Biochemist: An isoleucine on a strand near the target's N terminus lies at the heart of this site. The target is UPF0235 protein JZK55_21320, from Nitrospirota, and the binder is a 64-residue minibinder.

Target sequence: MDLPHIKVKDGIIIQVKVTPRSSKREIAGVEGNIIRIKLTAPPVGGAANEQLIELLSKTLSIKKGNIEIVKGDSSRCKIIKIKGLSEEVLKMRIL

Starting binder: SLELDFEIYAGGKTYYVKANKEQPKAIIEKQIARLKKLAKEQPNPNVAMFIDFGVSALEELLAQ

Predicted structure:
């Protein structure tokens, strides 16, 4: 499965699609060349964004301060920069 | 970012873009034009949006 990403000096930039108000919080896999992420939080007040960052932090074993939503703060489709992430870990933990 | 290195996997192809501020402006501008054309050719809007993010990063590099 192709997974678009941008490799930068200090990490990787990826694209995700968020589904809010799900029954559980999970990384649901890769479909349509985008990482699908289910969140329980509603899509208001940054609650979903904070839950997204926490889920990625836990899944990738990377501190929250190294995970930044760089585009799509108010959109279901988001672009996220993750410092310290390697292509190997991305493939191993997300695929 | 002072340096960009794109790996975009789509339709069985990998697109490599490498850019930094030390390159001639015209070289970076040609990469922008190429990526804009590529984004318009994408049937998948998620892939097109990701390429457009790459265009924005190159434009930001030129603005420095």
């Amino acid at each position: 499965m192709d997974l678009p990403h941008i490799k930068v000096k200090d990490g990787i930039i990826i694209q995700v699609k968020v589904t809010p108000r799900s029954s559980k919080r999970e990384i649901a896999g890769v479909e349509g060349n985008i990482i699908r992420i289910k969140l329980t939080a509603p899509p208001v007040g940054g609650a979903a964004n904070e839950q997204l960052i926490e889920l990625l932090s836990k899944t990738l074993s990377i501190k929250k301060g190294n995970i930044e939503i760089v585009k799509g703060d108010s959109s279901r489709c988001k672009i996220i920069k993750i410092k310290g992430l390697s292509e190997e870990v991305l493939k191993m933990r997300i695929l | 970012s002072l340096e960009l290195d794109f790996e975009i996997y789509a339709g069985g192809k990998t697109y490599y873009v490498k850019a930094n501020k030390e390159q001639p402006k015209a070289i970076i501008e040609k990469q922008i034009a190429r990526l804009k054309k590529l984004a318009k050719e994408q049937p998948n809007p998620n892939v097109a949006m990701f390429i457009d993010f790459g265009v924005s990063a190159l434009e930001e590099l030129l603005a420095q």

How do they meet?

Structural biologist: Every structure and binding effect here is computed rather than measured. That isoleucine, I6, meets F6 on the binder's first strand and F50 and F53 on its second helix. The helix also covers target I13, Q15, V70 and I79. Each variant is compared with the parent, the best design so far.

Biochemist: What does I8Y do, on the binder's first strand?

Structural biologist: It is predicted to leave binding about the same. The isoleucine only grazes target H5, and the tyrosine, in a shifted pose, only grazes target N33. Contacts elsewhere are both gained and lost, and the parent stays.

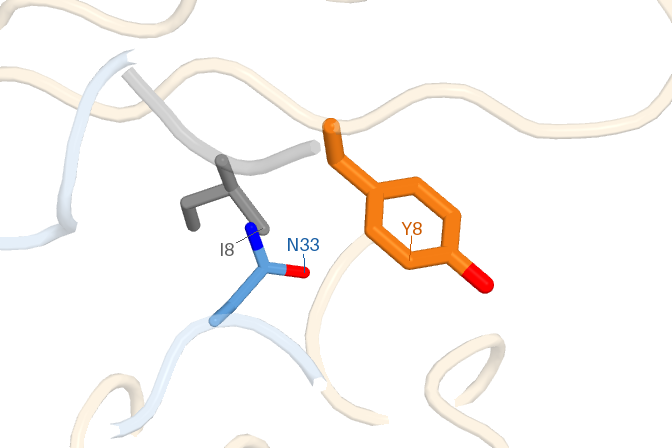
I8Y near target N33, with the old binder laid onto the new pose; the old side chain is gray, the new one orange and target residues blue. The close-ups each come from a single predicted structure, whose polar contacts are dashed; the description keeps to bonds found in a majority of the models.

Biochemist: And F53G, in the second helix?

Structural biologist: That variant is expected to be a far weaker binder. F53 rests against target I6, I13, V70 and I79, whereas the glycine variant has no reliable placement. Removing the side chain probably uncovers this hydrophobic patch, and glycine may also loosen the helix.

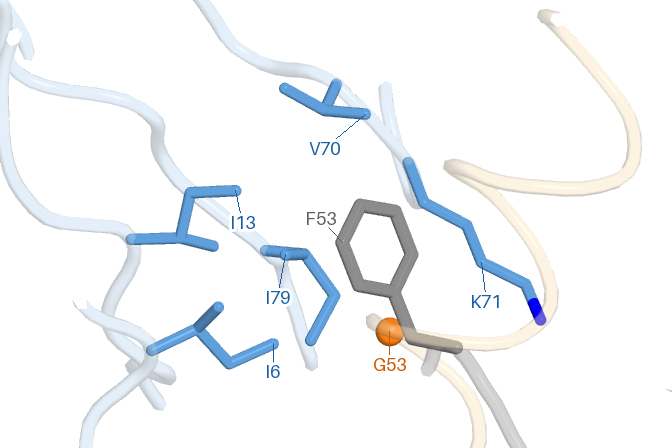
F53G with target I6, I13, V70 and I79.

Biochemist: What about F50N, a helical turn earlier?

Structural biologist: It is predicted to weaken binding. The ring spans target P4, H5, I6, I13, I14, Q15 and I79. With asparagine the docking becomes uncertain, plausibly because a small polar amide suits this largely nonpolar surface poorly.

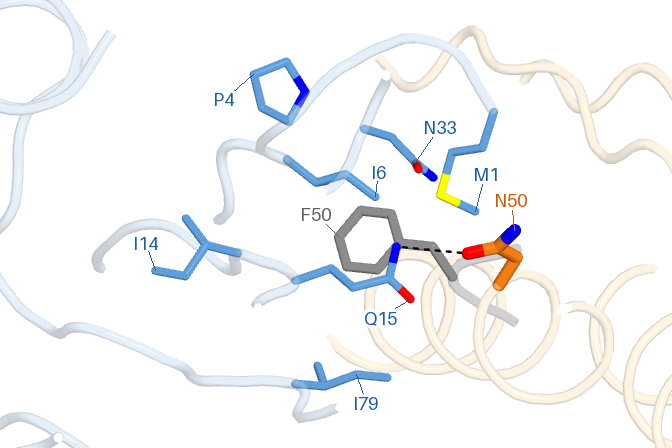
F50N among target P4, I6, I14, Q15 and I79.

Biochemist: How does F53W fare?

Structural biologist: Expected binding is essentially unchanged, so F53 stays. Tryptophan keeps target I6, I13 and V70 but loses I79. The patch seems to accept a larger ring without rewarding it.

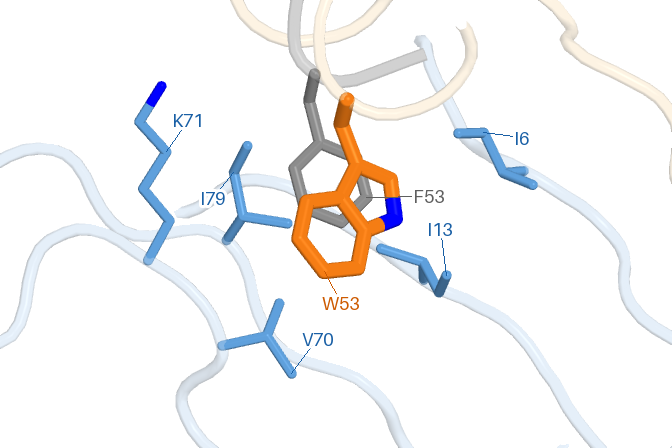
F53W with target I6, I13, V70 and I79.

Biochemist: What happens with N44D, in a binder loop?

Structural biologist: This replacement is predicted to strengthen binding, and the variant becomes the parent. Asparagine only brushes target G32 and N33, while aspartate makes a hydrogen bond to N33. The carboxylate is similar in size but a better acceptor, which may help anchor the loop.

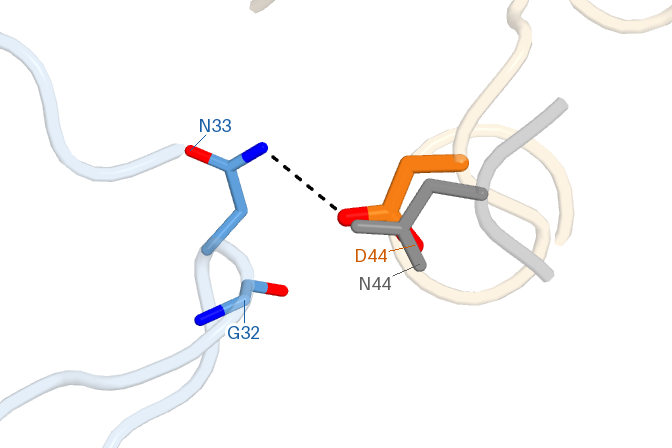
N44D beside target G32 and N33.

Biochemist: And D5W, on the first strand?

Structural biologist: A weaker binder is expected. D5 lies against target K9; tryptophan instead meets target K7 and forms a backbone hydrogen bond with it. However, binder I8, which touches target I6 in this parent, loses that contact. The lost hydrophobic packing may outweigh the new bond.

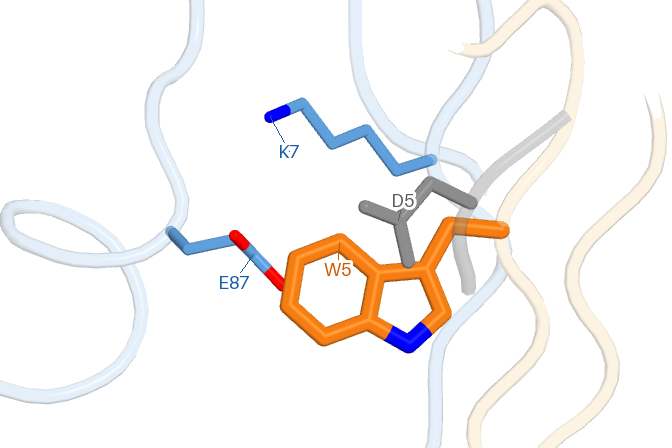
D5W with target K7 and E87, the old binder laid onto the new pose.

Biochemist: What does Y9L do, farther along that strand?

Structural biologist: It is predicted to weaken binding. Y9 pairs its backbone with target H5 and lies against H5 and K7. With leucine the pose shifts, bringing that position to target G32 and N33. Despite new helix contacts, binder E7 loses its backbone bond to target K7, and binder I8 leaves target I6. Tyrosine may help keep the strands aligned.

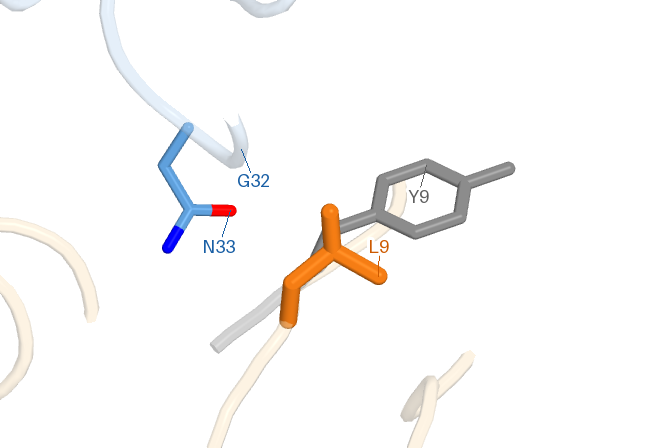
Y9L with target G32 and N33, the old binder laid onto the new pose.

Biochemist: Suppose I8K on the strand comes together with N46L in the second helix?

Structural biologist: The pair is predicted to weaken binding greatly. In the parent, I8 packs against target I6, and N46 skims target Q15, G32, I34 and C77. The variant has no dependable pose. A charge beside target I6 could be costly, but neither replacement can be blamed alone.

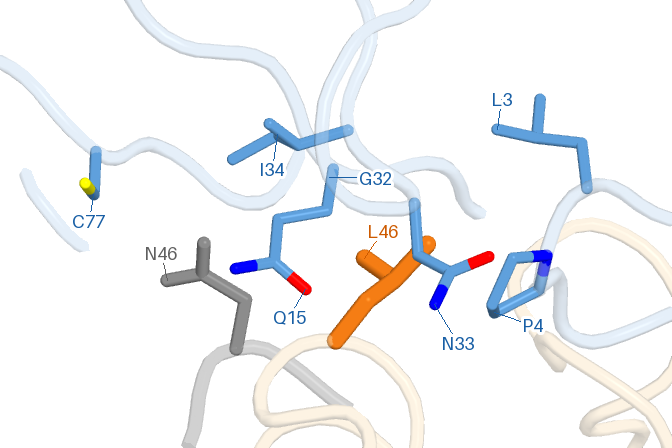
N46L near target Q15, G32, I34 and C77, the variant laid onto the parent's pose.

Biochemist: What about reversing a strand charge with E7R?

Structural biologist: That variant is expected to be a weaker binder. E7 pairs backbone to backbone with target K7, whereas arginine forms a salt bridge with target D2 in a shifted pose. Binder Y9 loses its backbone bond to target H5, and binder I8 loses target I6. The salt bridge apparently cannot repay the disrupted strand pairing.

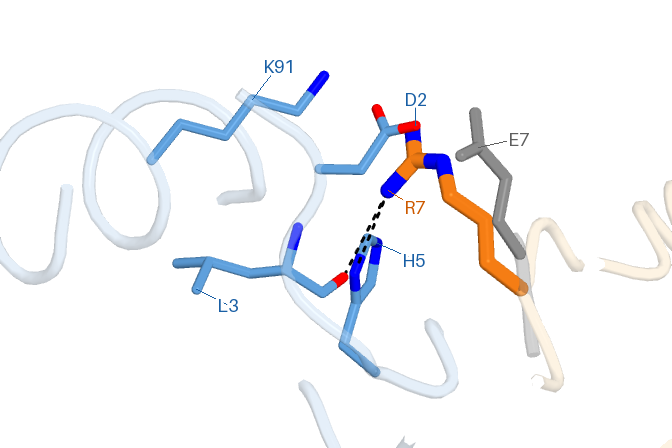
E7R with target D2, L3, H5 and K91, the old binder laid onto the new pose.

Biochemist: And E3R with D5L, early in the same strand?

Structural biologist: Together they are predicted to weaken binding. E3 has a salt bridge to target K9, which arginine hardly reaches. Leucine, like tryptophan at position 5, trades target K9 for packing and a backbone bond with K7, and binder I8 again loses target I6. Either replacement could be responsible.

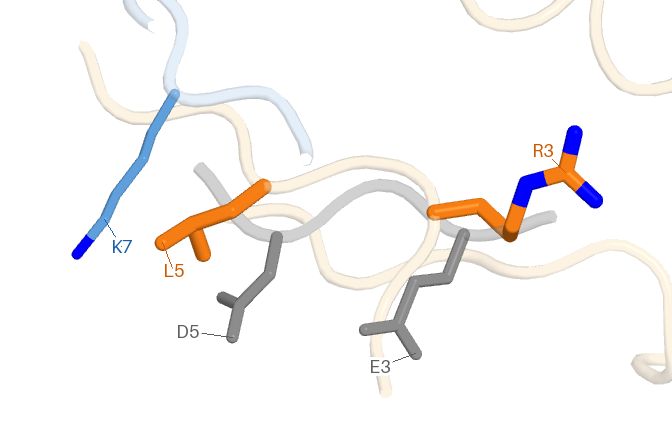
E3R and D5L with target K7, the old binder laid onto the new pose.

Biochemist: How does F6L on that strand compare?

Structural biologist: It is expected to be a stronger binder and becomes the parent. Leucine touches target I6 and V8, just as phenylalanine does. Elsewhere, binder M49 gains target I79, while binder D5 and F50 lose target K9 and I13, respectively. A smaller hydrophobic residue may fit more easily, though the contacts don't settle why.

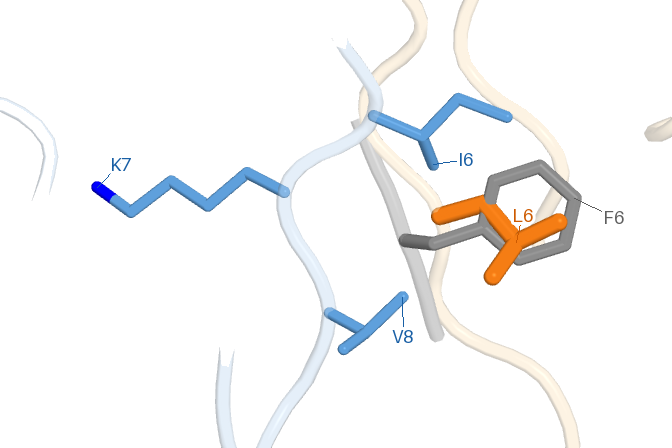
F6L with target I6, K7 and V8.

Biochemist: Back on the helix, what does F50Q do?

Structural biologist: It is predicted to weaken binding sharply. In this parent F50 covers target P4, H5, I6, I14 and Q15; with glutamine, no trustworthy arrangement emerges. As with asparagine, a polar amide seems a poor substitute for hydrophobic packing.

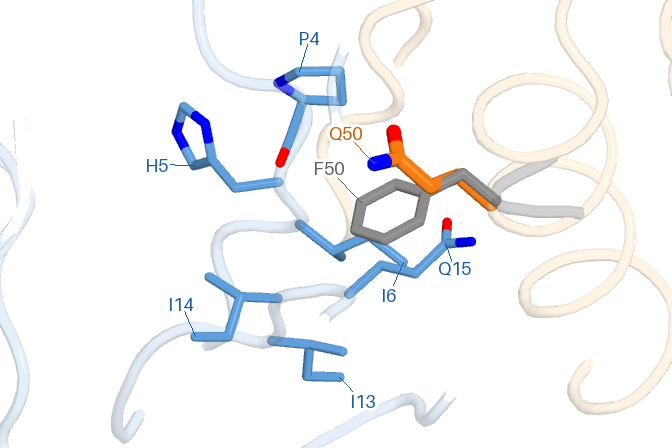
F50Q among target P4, H5, I6, I14 and Q15, the variant laid onto the parent's pose.

Biochemist: What of L6M combined with F50L?

Structural biologist: A far stronger binder is expected, and both replacements carry forward. Methionine keeps target I6 and V8, while L50 keeps target P4, H5, I6 and Q15 but not I14. Packing against target K7 passes from binder E7 to Y9. These nonaromatic side chains may nest better around target I6, but such modest contact changes don't explain the size of the gain, and neither replacement earns the credit alone.

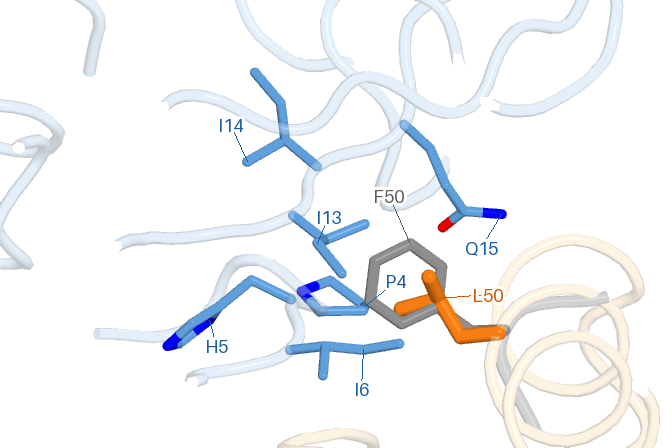
F50L among target P4, H5, I6, I14 and Q15.

Biochemist: And A57L, farther down the second helix?

Structural biologist: It is predicted to strengthen binding, giving a new parent. Alanine has no consistent contact, and leucine just reaches target I13. Binder E7 and V47 gain packing against target K7 and N33, respectively, while binder F53 loses target I6. Leucine may extend the hydrophobic face, although so light a touch is thin evidence.

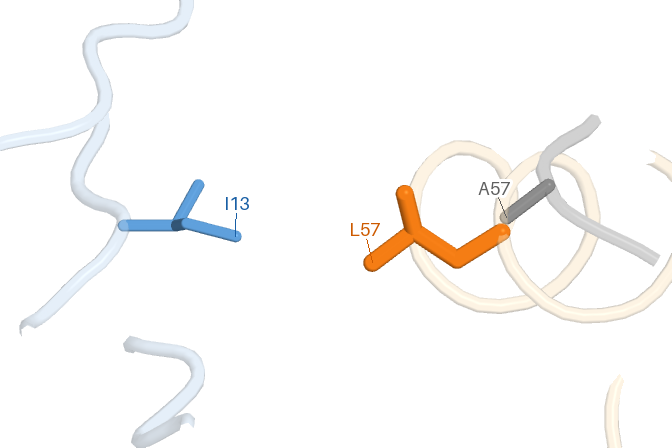
A57L near target I13.

Biochemist: Does L50I make a difference?

Structural biologist: Predicted binding stays about level, so L50 remains. Both isomers meet target P4, H5, I6 and Q15, suggesting that hydrophobic character matters more here than where the side chain branches.

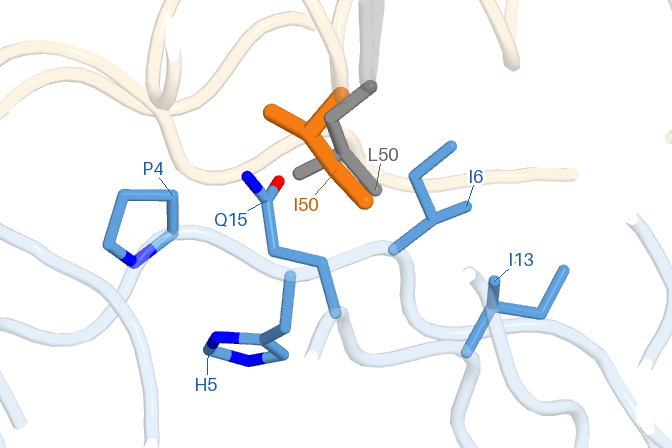
L50I with target P4, H5, I6 and Q15.

Biochemist: What happens with E7A and F53L together?

Structural biologist: That variant is expected to be a much weaker binder, so the parent stands. E7's backbone bond and packing with target K7 give way to alanine's faint contact with target H5. At binder position 53, leucine keeps target I13 and I79 and gains I6, but loses V70. Lost strand pairing, shorter reach across the patch, or both could contribute.

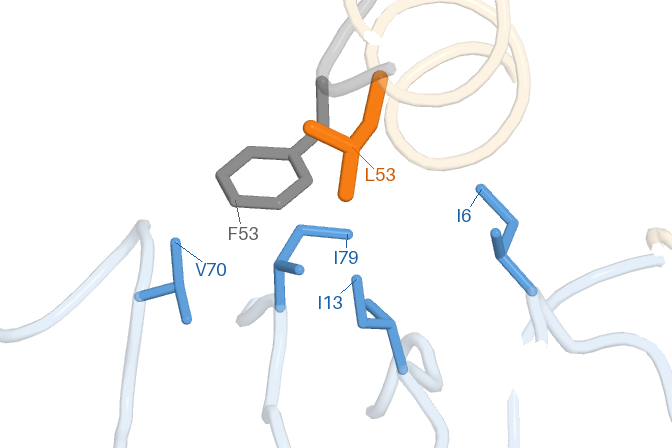
F53L with target I6, I13, V70 and I79.

Biochemist: Which design comes out best overall?

Structural biologist: The one carrying F6M, N44D, F50L and A57L relative to the start. It is expected to be a far stronger binder than the starting design, and its interface is predicted with confidence.

Final binder: SLELDMEIYAGGKTYYVKANKEQPKAIIEKQIARLKKLAKEQPDPNVAMLIDFGVSLLEELLAQ

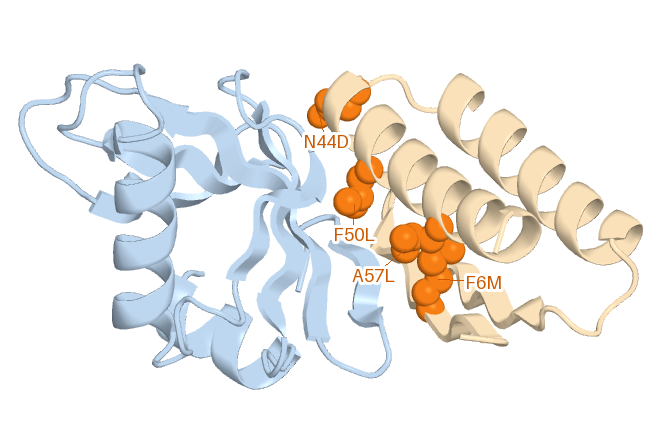
The whole final complex, with the target pale blue, the binder pale orange and the side chains that differ from the start as orange spheres.

Biochemist: So what does this target want from a binder?

Structural biologist: The predictions favor a paired strand beside a hydrophobic helix face. On the strand, binder E7 and Y9 make backbone bonds to target K7 and H5, Y9 also hydrogen bonds to target E87, and nonpolar M6 and I8 cover target I6. On the helix, the preference is for leucine or isoleucine at position 50, an aromatic ring at 53 over target I13 and V70, and leucine rather than alanine at 57. In the binder's loop, aspartate at 44 supplies a hydrogen bond to target N33.

The predictions disfavor polar amides at binder position 50, glycine at 53, and strand replacements that gain a contact at the cost of the existing backbone pairing or of binder I8's hold on target I6.